The starting design is an 84-residue helical minibinder that lays its second helix against a largely helical face of the target, a type IV restriction endonuclease Mrr domain-containing protein from Bacillus. Every structure here, and every gain, loss or lack of change, is computed rather than measured.

Target sequence: MLQDYESYLLAKDEDNVSITLESIDEMDGYQFEEFVAKLFVEMGYKAEVTNSSGDYGIDVIAKRKGLTIGIQAKRYSDKVPNKAVQEVIAGISYYKLDQGLVITNNYFTRQAQNQAKGTNVLLWDRDMLQQKLHEMYRNIEKR

Starting design: MTAEEREEAGKEFVEFAKGNSLLLYLHGLKIKIIAKRKLEAGKDRKDAEFLKEIARRILTPGAKKPSEEDLEEAYAIALRLREQ

Modelled complex:
Amino acid sequence: MLQDYESYLLAKDEDNVSITLESIDEMDGYQFEEFVAKLFVEMGYKAEVTNSSGDYGIDVIAKRKGLTIGIQAKRYSDKVPNKAVQEVIAGISYYKLDQGLVITNNYFTRQAQNQAKGTNVLLWDRDMLQQKLHEMYRNIEKR
Amino acid sequence: MTAEEREEAGKEFVEFAKGNSLLLYLHGLKIKIIAKRKLEAGKDRKDAEFLKEIARRILTPGAKKPSEEDLEEAYAIALRLREQ
């Protein structure tokens, strides 16, 4: 019985995070939203993609006991501007959520970073996304 | 690995992935990149196109899911192509 069989193909020969991040860079917006929802489920949230249009600036809603997060997923070739922060602020008010989050495969402008200060909106840039992917794979490997 | 070992690994993966949708999804991401790398290198075009199609069906909401046989074959091919 192969009980110690690694359940994740190719894990031992290549950095899973690097290959996953490369795949993310090629996703369309809907694919990235689905990926973000799956990432949050792996982190212990109940997470779902919202309706595509008319979503009031929130692409994914993630819930865990005592915390609700409204997430905007930005797969961009350029830096994400402060408008994304403004949209999430409005969206978490509409959905009555505790926390906002903008996630991107890229980086934020300085103005976006400054605008998020003093709000309940967090920014996850490419470096943070990479960090979360490492955590995801570590959790899978522990199983 | 021998061809027989890769085929057996594919069968084991498919059995393990039944009820683990995240694992299947992550596999789809990986075989997509393997296929891309081979196509860009101009190598193993037929196998790489097969992997690319299987990945598309795994990763696209609403697409017809790959058969178990397709998943077994894709897994075995991916293992072989990674060895190169």
């Amino acid at each position: 019985m192969l009980q110690d069989y690694e359940s994740y193909l190719l894990a031992k020969d290549e950095d899973n995070v690097s290959i996953t991040l490369e795949s993310i860079d090629e996703m369309d917006g809907y694919q990235f939203e689905e990926f973000v929802a799956k990432l949050f489920v792996e982190m212990g949230y109940k997470a779902e993609v919202t309706n595509s249009s008319g979503d009031y600036g929130i692409d994914v809603i993630a819930k865990r006991k005592g915390l609700t997060i409204g997430i905007q997923a930005k797969r961009y070739s350029d830096k994400v501007p402060n408008k994304a922060v403004q949209e999430v602020i409005a969206g978490i008010s509409y959905y009555k959520l505790d926390q906002g989050l903008v996630i991107t495969n890229n980086y934020f402008t300085r103005q976006a970073q400054n605008q998020a200060k003093g709000t309940n909106v967090l920014l996850w840039d490419r470096d943070m996304l990479q960090q979360k992917l490492h955590e995801m794979y570590r959790n899978i490997e522990k199983r | 690995m021998t061809a027989e070992e890769r085929e057996e690994a594919g069968k084991e993966f498919v059995e393990f992935a039944k009820g683990n949708s995240l694992l299947l999804y992550l596999h789809g991401l990986k075989i997509k990149i393997i296929a891309k790398r081979k196509l860009e290198a101009g190598k193993d075009r037929k196998d790489a196109e097969f992997l690319k199609e299987i990945a598309r069906r795994i990763l696209t909401p609403g697409a017809k899911k790959p058969s178990e046989e397709d998943l077994e074959e894709a897994y075995a091919i991916a293992l072989r192509l990674r060895e190169q």

Along that helix, binder Leu22 lies against target Glu42, Tyr25 against Phe35 and Lys38, Leu26 against Met136 and Tyr137, and Leu29 against Ser23, Met27 and Phe35. Binder Lys30 and Ile33 both meet target Ile19, while binder Lys36 and Arg37 form salt bridges with the target's acidic patch at Glu22 and Glu26. From helix 4, binder Tyr75 hydrogen-bonds to target Tyr5. All mutations are in the binder, and each mutant is built on and compared with the reference, the best design so far.

Y25I is predicted to impair binding. The tyrosine rests on target Phe35 and Lys38, and with isoleucine the binder cannot be placed reliably. A shorter, β-branched side chain probably cannot cover the surface that the flat ring does. The starting design remains the reference.

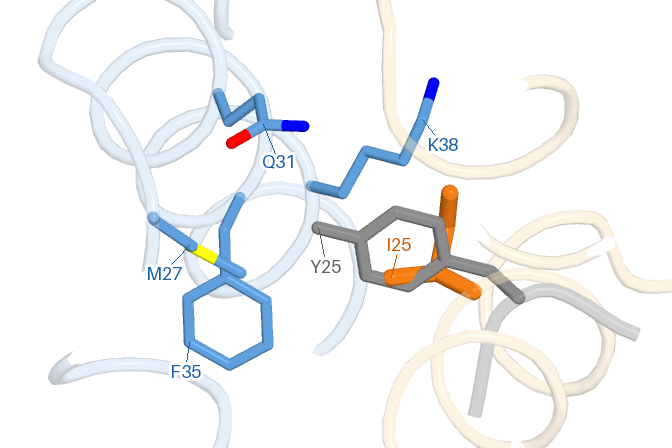
Y25I, with the old side chain in gray, the new one in orange, and target Met27, Gln31, Phe35 and Lys38 in blue. These views use one predicted model apiece and draw its polar contacts as dashes; the text follows the consensus of the predictions, so the two can differ.

With K30F, the modelled interaction gets much weaker. Binder Lys30 hydrogen-bonds to target Asn16 and lies along Ile19. Phenylalanine has no polar tip and is broader and stiffer, which may suit this partly polar site poorly, though the mutant's pose is too uncertain to show it. Lysine stays.

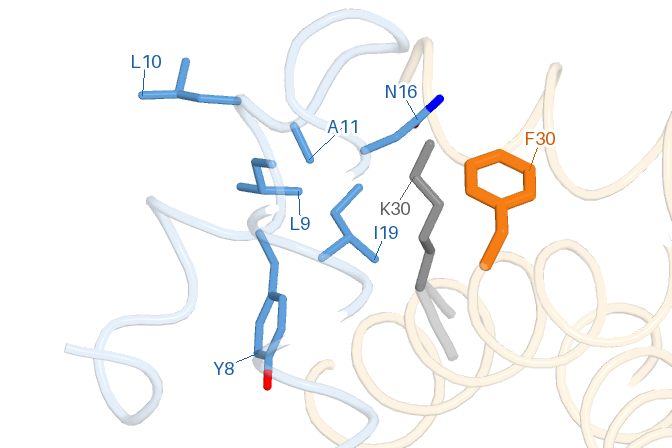
K30F with target Tyr8, Leu9, Leu10, Ala11, Asn16 and Ile19.

L29A is predicted to improve binding greatly. The leucine sits against target Ser23, Met27 and Phe35, whereas alanine only grazes the first two. The binder shifts, bringing its Leu22 onto target Phe35 and Leu39 and its Phe16 onto target Ile140. The likely reading is that the larger side chain props the surfaces apart, and trimming it lets other hydrophobic residues settle in. This mutant becomes the reference.

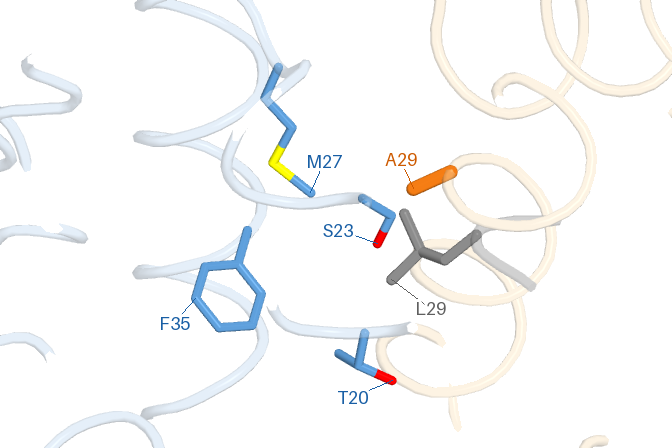
L29A beside target Thr20, Ser23, Met27 and Phe35.

L26W is predicted to be very harmful and is not kept. In the shifted pose, binder Leu26 nestles among target Thr20, Phe35 and Met136; the tryptophan mutant has no dependable pose. Both side chains are hydrophobic, so size is the probable trouble, with the indole needing more room than the site offers.

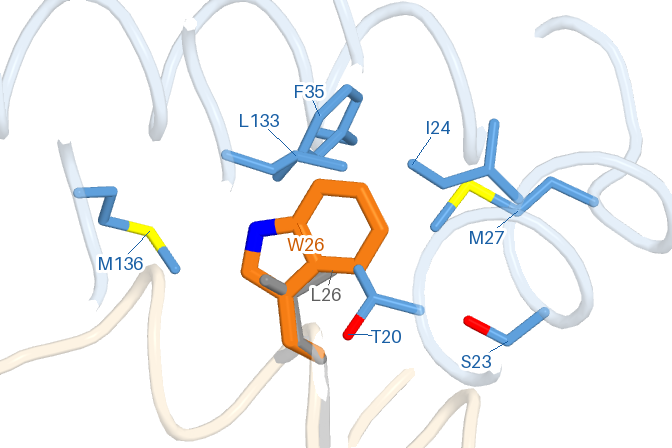
L26W laid onto the reference pose, among target residues including Thr20, Ile24, Phe35 and Met136.

F16K makes the modelled interaction stronger. This helix 1 phenylalanine leans on target Ile140, while lysine only brushes Ile140 and Glu141. The lighter contact does not explain the gain, although a positive charge near the glutamate may help. The reference now carries L29A and F16K.

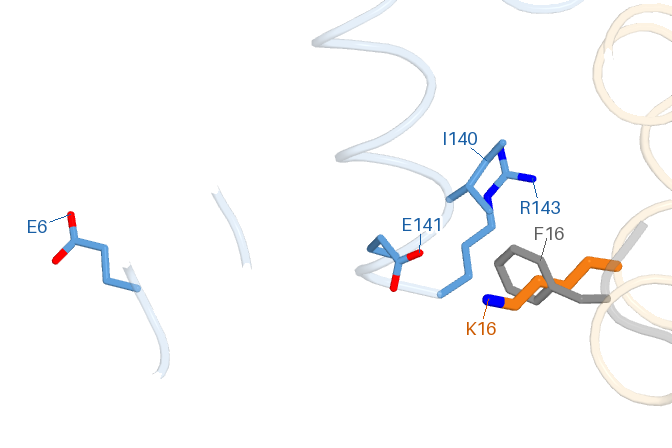
F16K near target Glu6, Ile140, Glu141 and Arg143.

P61I is predicted to impair binding severely. Binder Pro61, in a loop outside the main binding helix, touches target Tyr30, and its replacement leaves the complex without a trustworthy pose. Proline both restricts the backbone and stacks well on aromatic rings, so either property could be what is missed. The reference is unchanged.

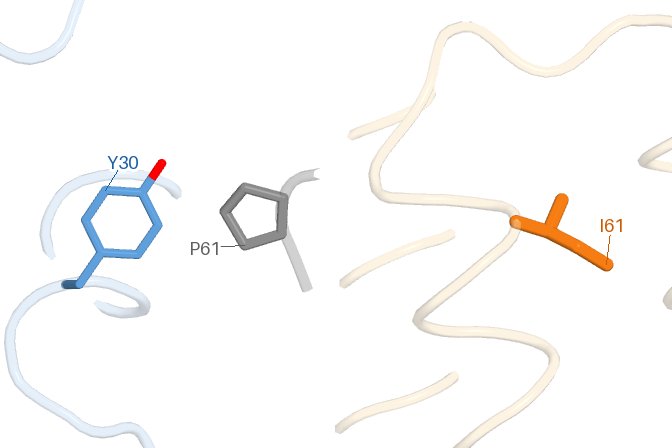
P61I superimposed on the reference pose, next to target Tyr30.

Together, N20T and A29K make the modelled interaction far weaker. In the reference, the binder's loop residue Asn20 hydrogen-bonds to target Glu42, and Ala29 lightly touches target Ser23 and Met27. The mutant cannot be positioned with confidence. Lysine plausibly restores the crowding suspected with leucine, and threonine may miss the hydrogen bond, but their shares cannot be separated. Neither is carried forward.

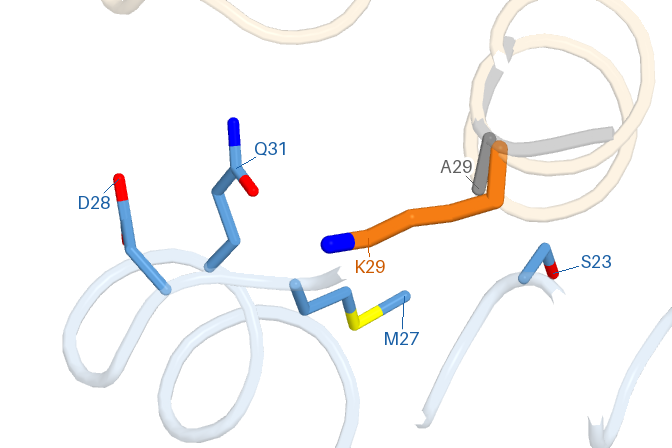
A29K laid onto the reference pose, with target Ser23, Met27, Asp28 and Gln31.

R37A is predicted to be harmless. The arginine's salt bridge to target Glu22 disappears and alanine makes no lasting contact, while binder Lys16 gains a bridge to target Glu141. The new pair may offset the old, or the old may be worth little, as is common for salt bridges exposed to water. With no clear gain, the reference keeps Arg37.

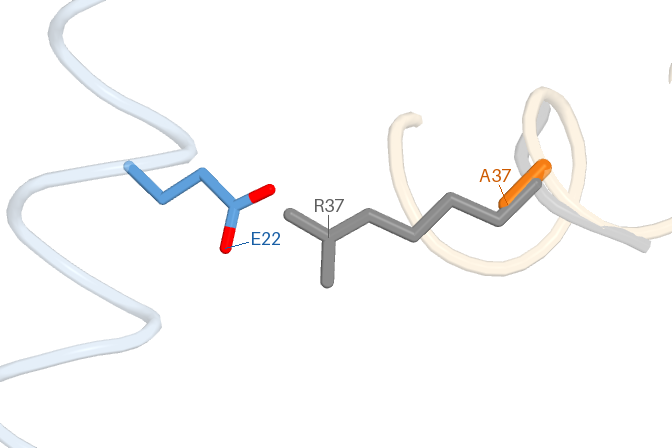
R37A opposite target Glu22.

K30Y is predicted to be harmful. In the current reference, binder Lys30 runs along target Ile19 and Thr20 and hydrogen-bonds to Tyr137. Tyrosine retains only the Ile19 contact. As with phenylalanine, a rigid ring seems a poor substitute for a flexible chain ending in an amine, even when it carries a hydroxyl. The mutation is dropped.

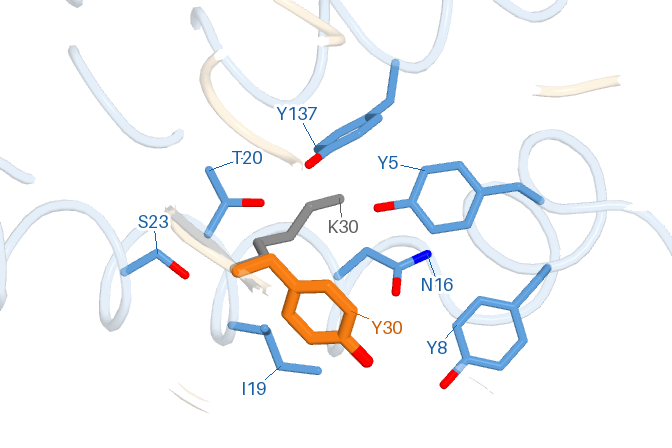
K30Y among target residues including Asn16, Ile19, Thr20 and Tyr137.

Combining L22G with L26S is predicted to impair binding sharply. Binder Leu22 contacts target Phe35, Lys38, Leu39, Glu42 and Met136, and binder Leu26 shares Phe35 and Met136 with it. Without them, no convincing pose emerges. The pair probably strips out the hydrophobic center of the interface, and glycine may also loosen the helix, though neither mutation can be blamed alone. Both leucines stay.

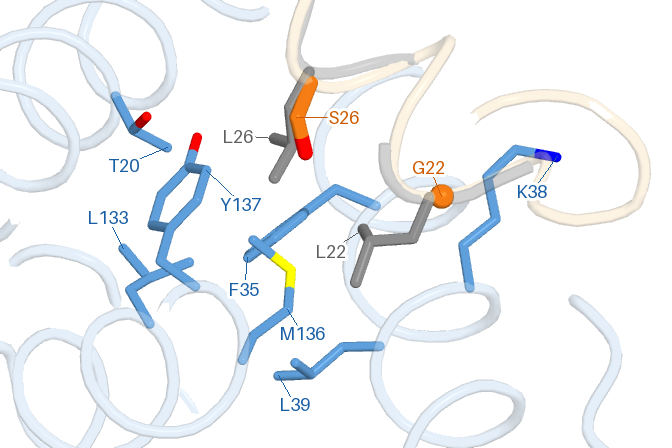
L22G and L26S placed on the reference pose, with target residues including Thr20, Phe35, Leu39 and Met136.

When K16G is paired with K36V, the modelled interaction gets much weaker. Binder Lys16 loses its faint contact with target Ile140 and Glu141, Lys36 loses its salt bridge to target Glu26, and neither replacement engages the target consistently. Removing two positive charges near acidic residues could account for this, as could placing two poorer helix formers in helices. The pair is set aside without showing which matters more.

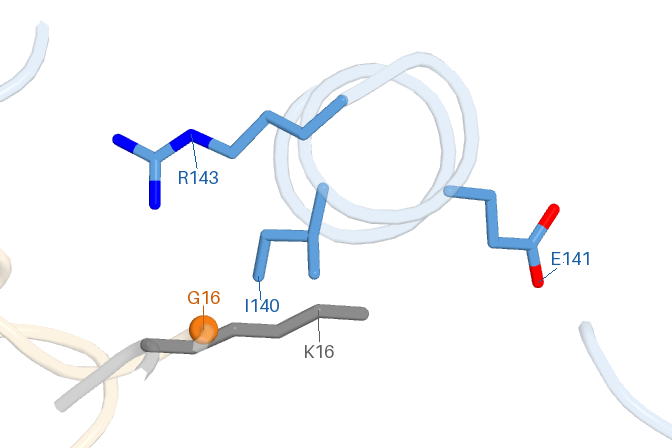
K16G near target Ile140, Glu141 and Arg143.

L23V is predicted to impair binding. Leucine and valine both contact target Ile140, so the contacts offer no explanation. Valine's shorter reach or lower helix propensity may be responsible, and leucine is retained.

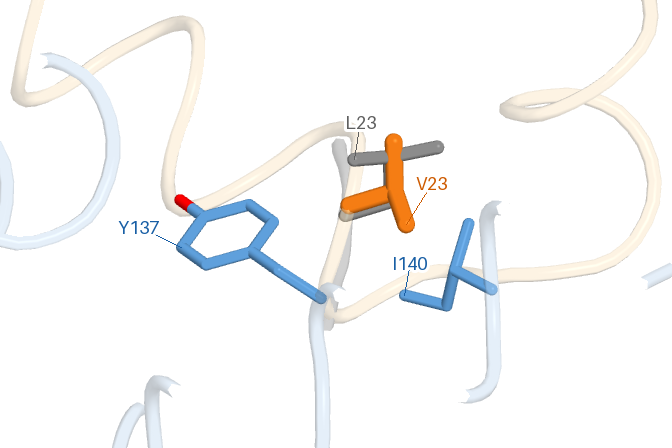
L23V beside target Tyr137 and Ile140.

S21E leaves the modelled interaction essentially unchanged. Serine and glutamate alike only skim target Lys38, and no salt bridge forms despite the opposite charges. The position appears peripheral, and the reference keeps serine.

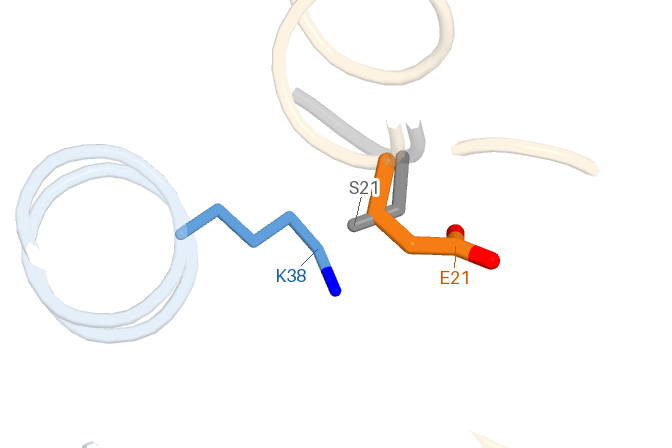
S21E next to target Lys38.

With K30A, the modelled interaction gets weaker. Lysine's packing along target Ile19 and Thr20 and its hydrogen bond to Tyr137 give way to marginal contact with Ile19 and Ser23. Since a small residue falls short here as the two aromatics do, the site appears to need lysine's reach and amine, beyond a mere absence of bulk. Lys30 stays in the reference.

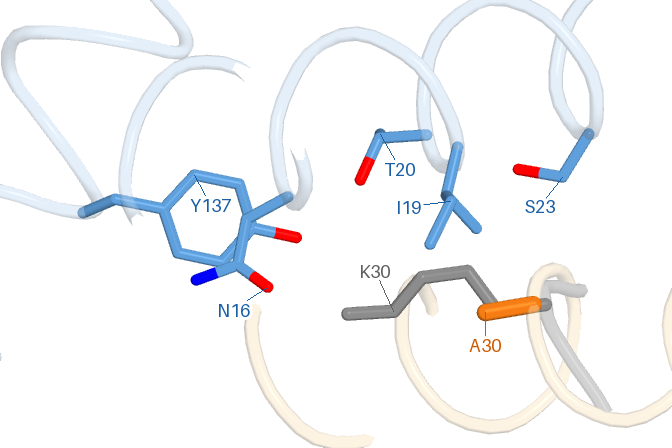
K30A with target Asn16, Ile19, Thr20, Ser23 and Tyr137.

K32N is predicted to be harmless but brings no advantage, so it is not adopted. Binder Lys32 has only glancing contact with target Glu26 and Gln31, and asparagine has none that persists. Elsewhere, binder Lys16 again pairs with target Glu141. There seems to be little to lose by removing Lys32.

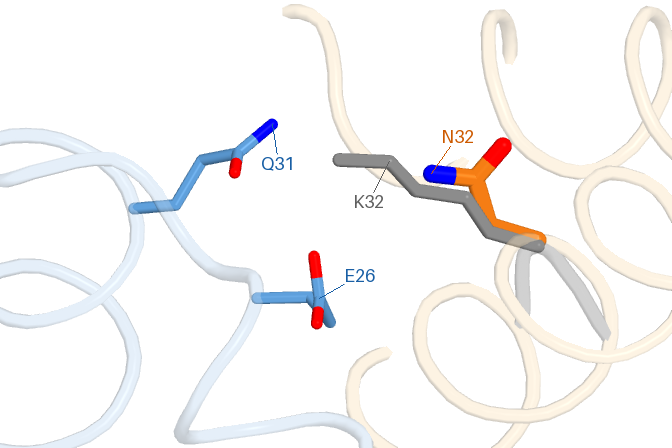
K32N with target Glu26 and Gln31.

The double mutant Y25F and K32E is predicted to be harmful. Phenylalanine preserves the ring's contacts with target Met27, Gln31, Glu34, Phe35 and Lys38 but loses the hydrogen bond to the Gln31 backbone. Binder Glu32 makes no steady contact and puts a negative charge in the neighborhood of target Glu26. The missing hydroxyl, charge repulsion or both could be at fault. The reference stands.

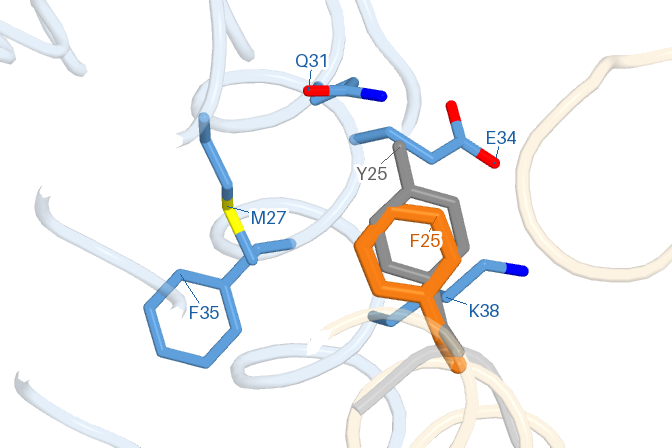
Y25F against target Met27, Gln31, Glu34, Phe35 and Lys38.

With L22R and R37Q, the modelled interaction gets far weaker. The reference has binder Leu22 on the patch around target Phe35, Leu39 and Met136, and Arg37 paired with target Glu22; the mutant's placement is unresolved. Since alanine is tolerated at 37, suspicion falls on the long, charged arginine in a hydrophobic site, although L22R is not tested alone. Neither mutation is kept.

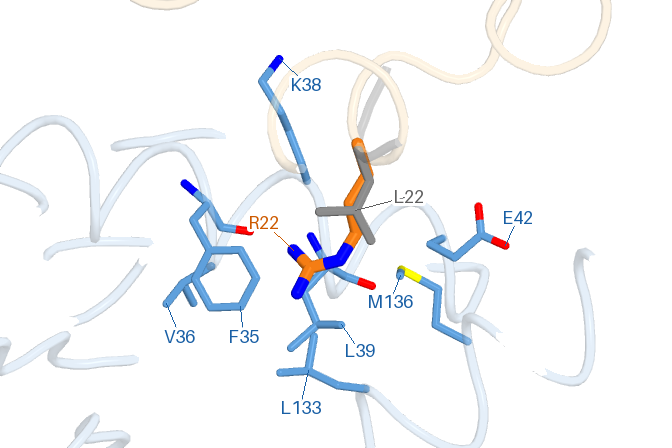
L22R overlaid on the reference pose, among target residues including Phe35, Leu39, Glu42 and Met136.

K32R together with I33L is predicted to be helpful. Arginine hydrogen-bonds to target Gln31, which lysine hardly reaches. Leucine keeps isoleucine's contacts with target Glu22 and Ser23 but not Glu26, and binder Tyr25 loses its hydrogen bond to the target's Gln31 backbone, suggesting that bond is dispensable here. The gain may come from arginine's new bond or from leucine's better fit in a helix, and cannot be assigned to either. Both enter the reference.

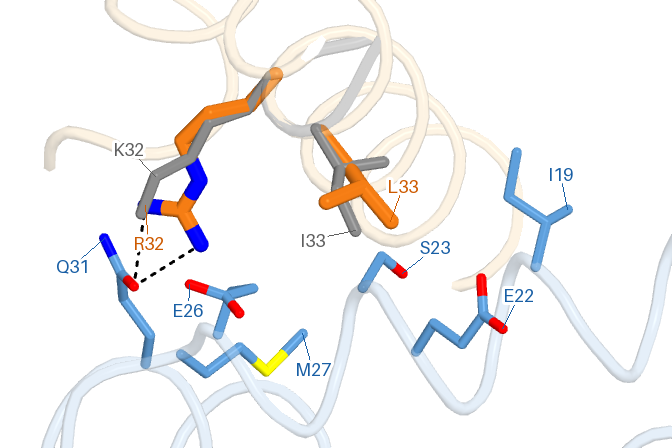
K32R and I33L with target Ile19, Glu22, Ser23, Glu26, Met27 and Gln31.

The best design overall carries F16K, L29A, K32R and I33L. It is predicted to bind far better than the starting design, and its interface is modelled with confidence.

Final design: MTAEEREEAGKEFVEKAKGNSLLLYLHGAKIRLIAKRKLEAGKDRKDAEFLKEIARRILTPGAKKPSEEDLEEAYAIALRLREQ

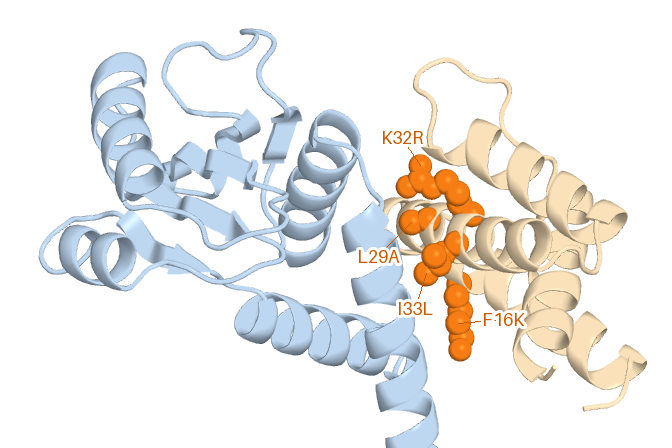
The final complex, with the target in pale blue, the binder in pale orange, and the side chains from F16K, L29A, K32R and I33L as orange spheres.

Against this target, the predictions favor a helix that presents Leu22, Tyr25 and Leu26 to the hydrophobic patch around target Phe35 and Met136, with binder Leu23 reaching target Ile140. They favor leucine-sized nonpolar side chains at binder positions 22, 23 and 26, an aromatic ring at 25, and a small residue at 29, which seems to let the others seat closely. Around that center, they prefer lysine at 30, spanning target Ile19 and Thr20 to reach Asn16 and Tyr137, and lysine over phenylalanine at 16. Binder Asn20, Arg32, Leu33 and Lys36 are also favored, though only on the evidence of double mutants, while positions 21 and 37 appear more forgiving.

The predictions argue against bulk at binder positions 26 and 29, against swapping the central leucines for tiny or charged residues, and against an aromatic or alanine at 30. They also disfavor β-branched replacements for Leu23, Tyr25 and the loop residue Pro61.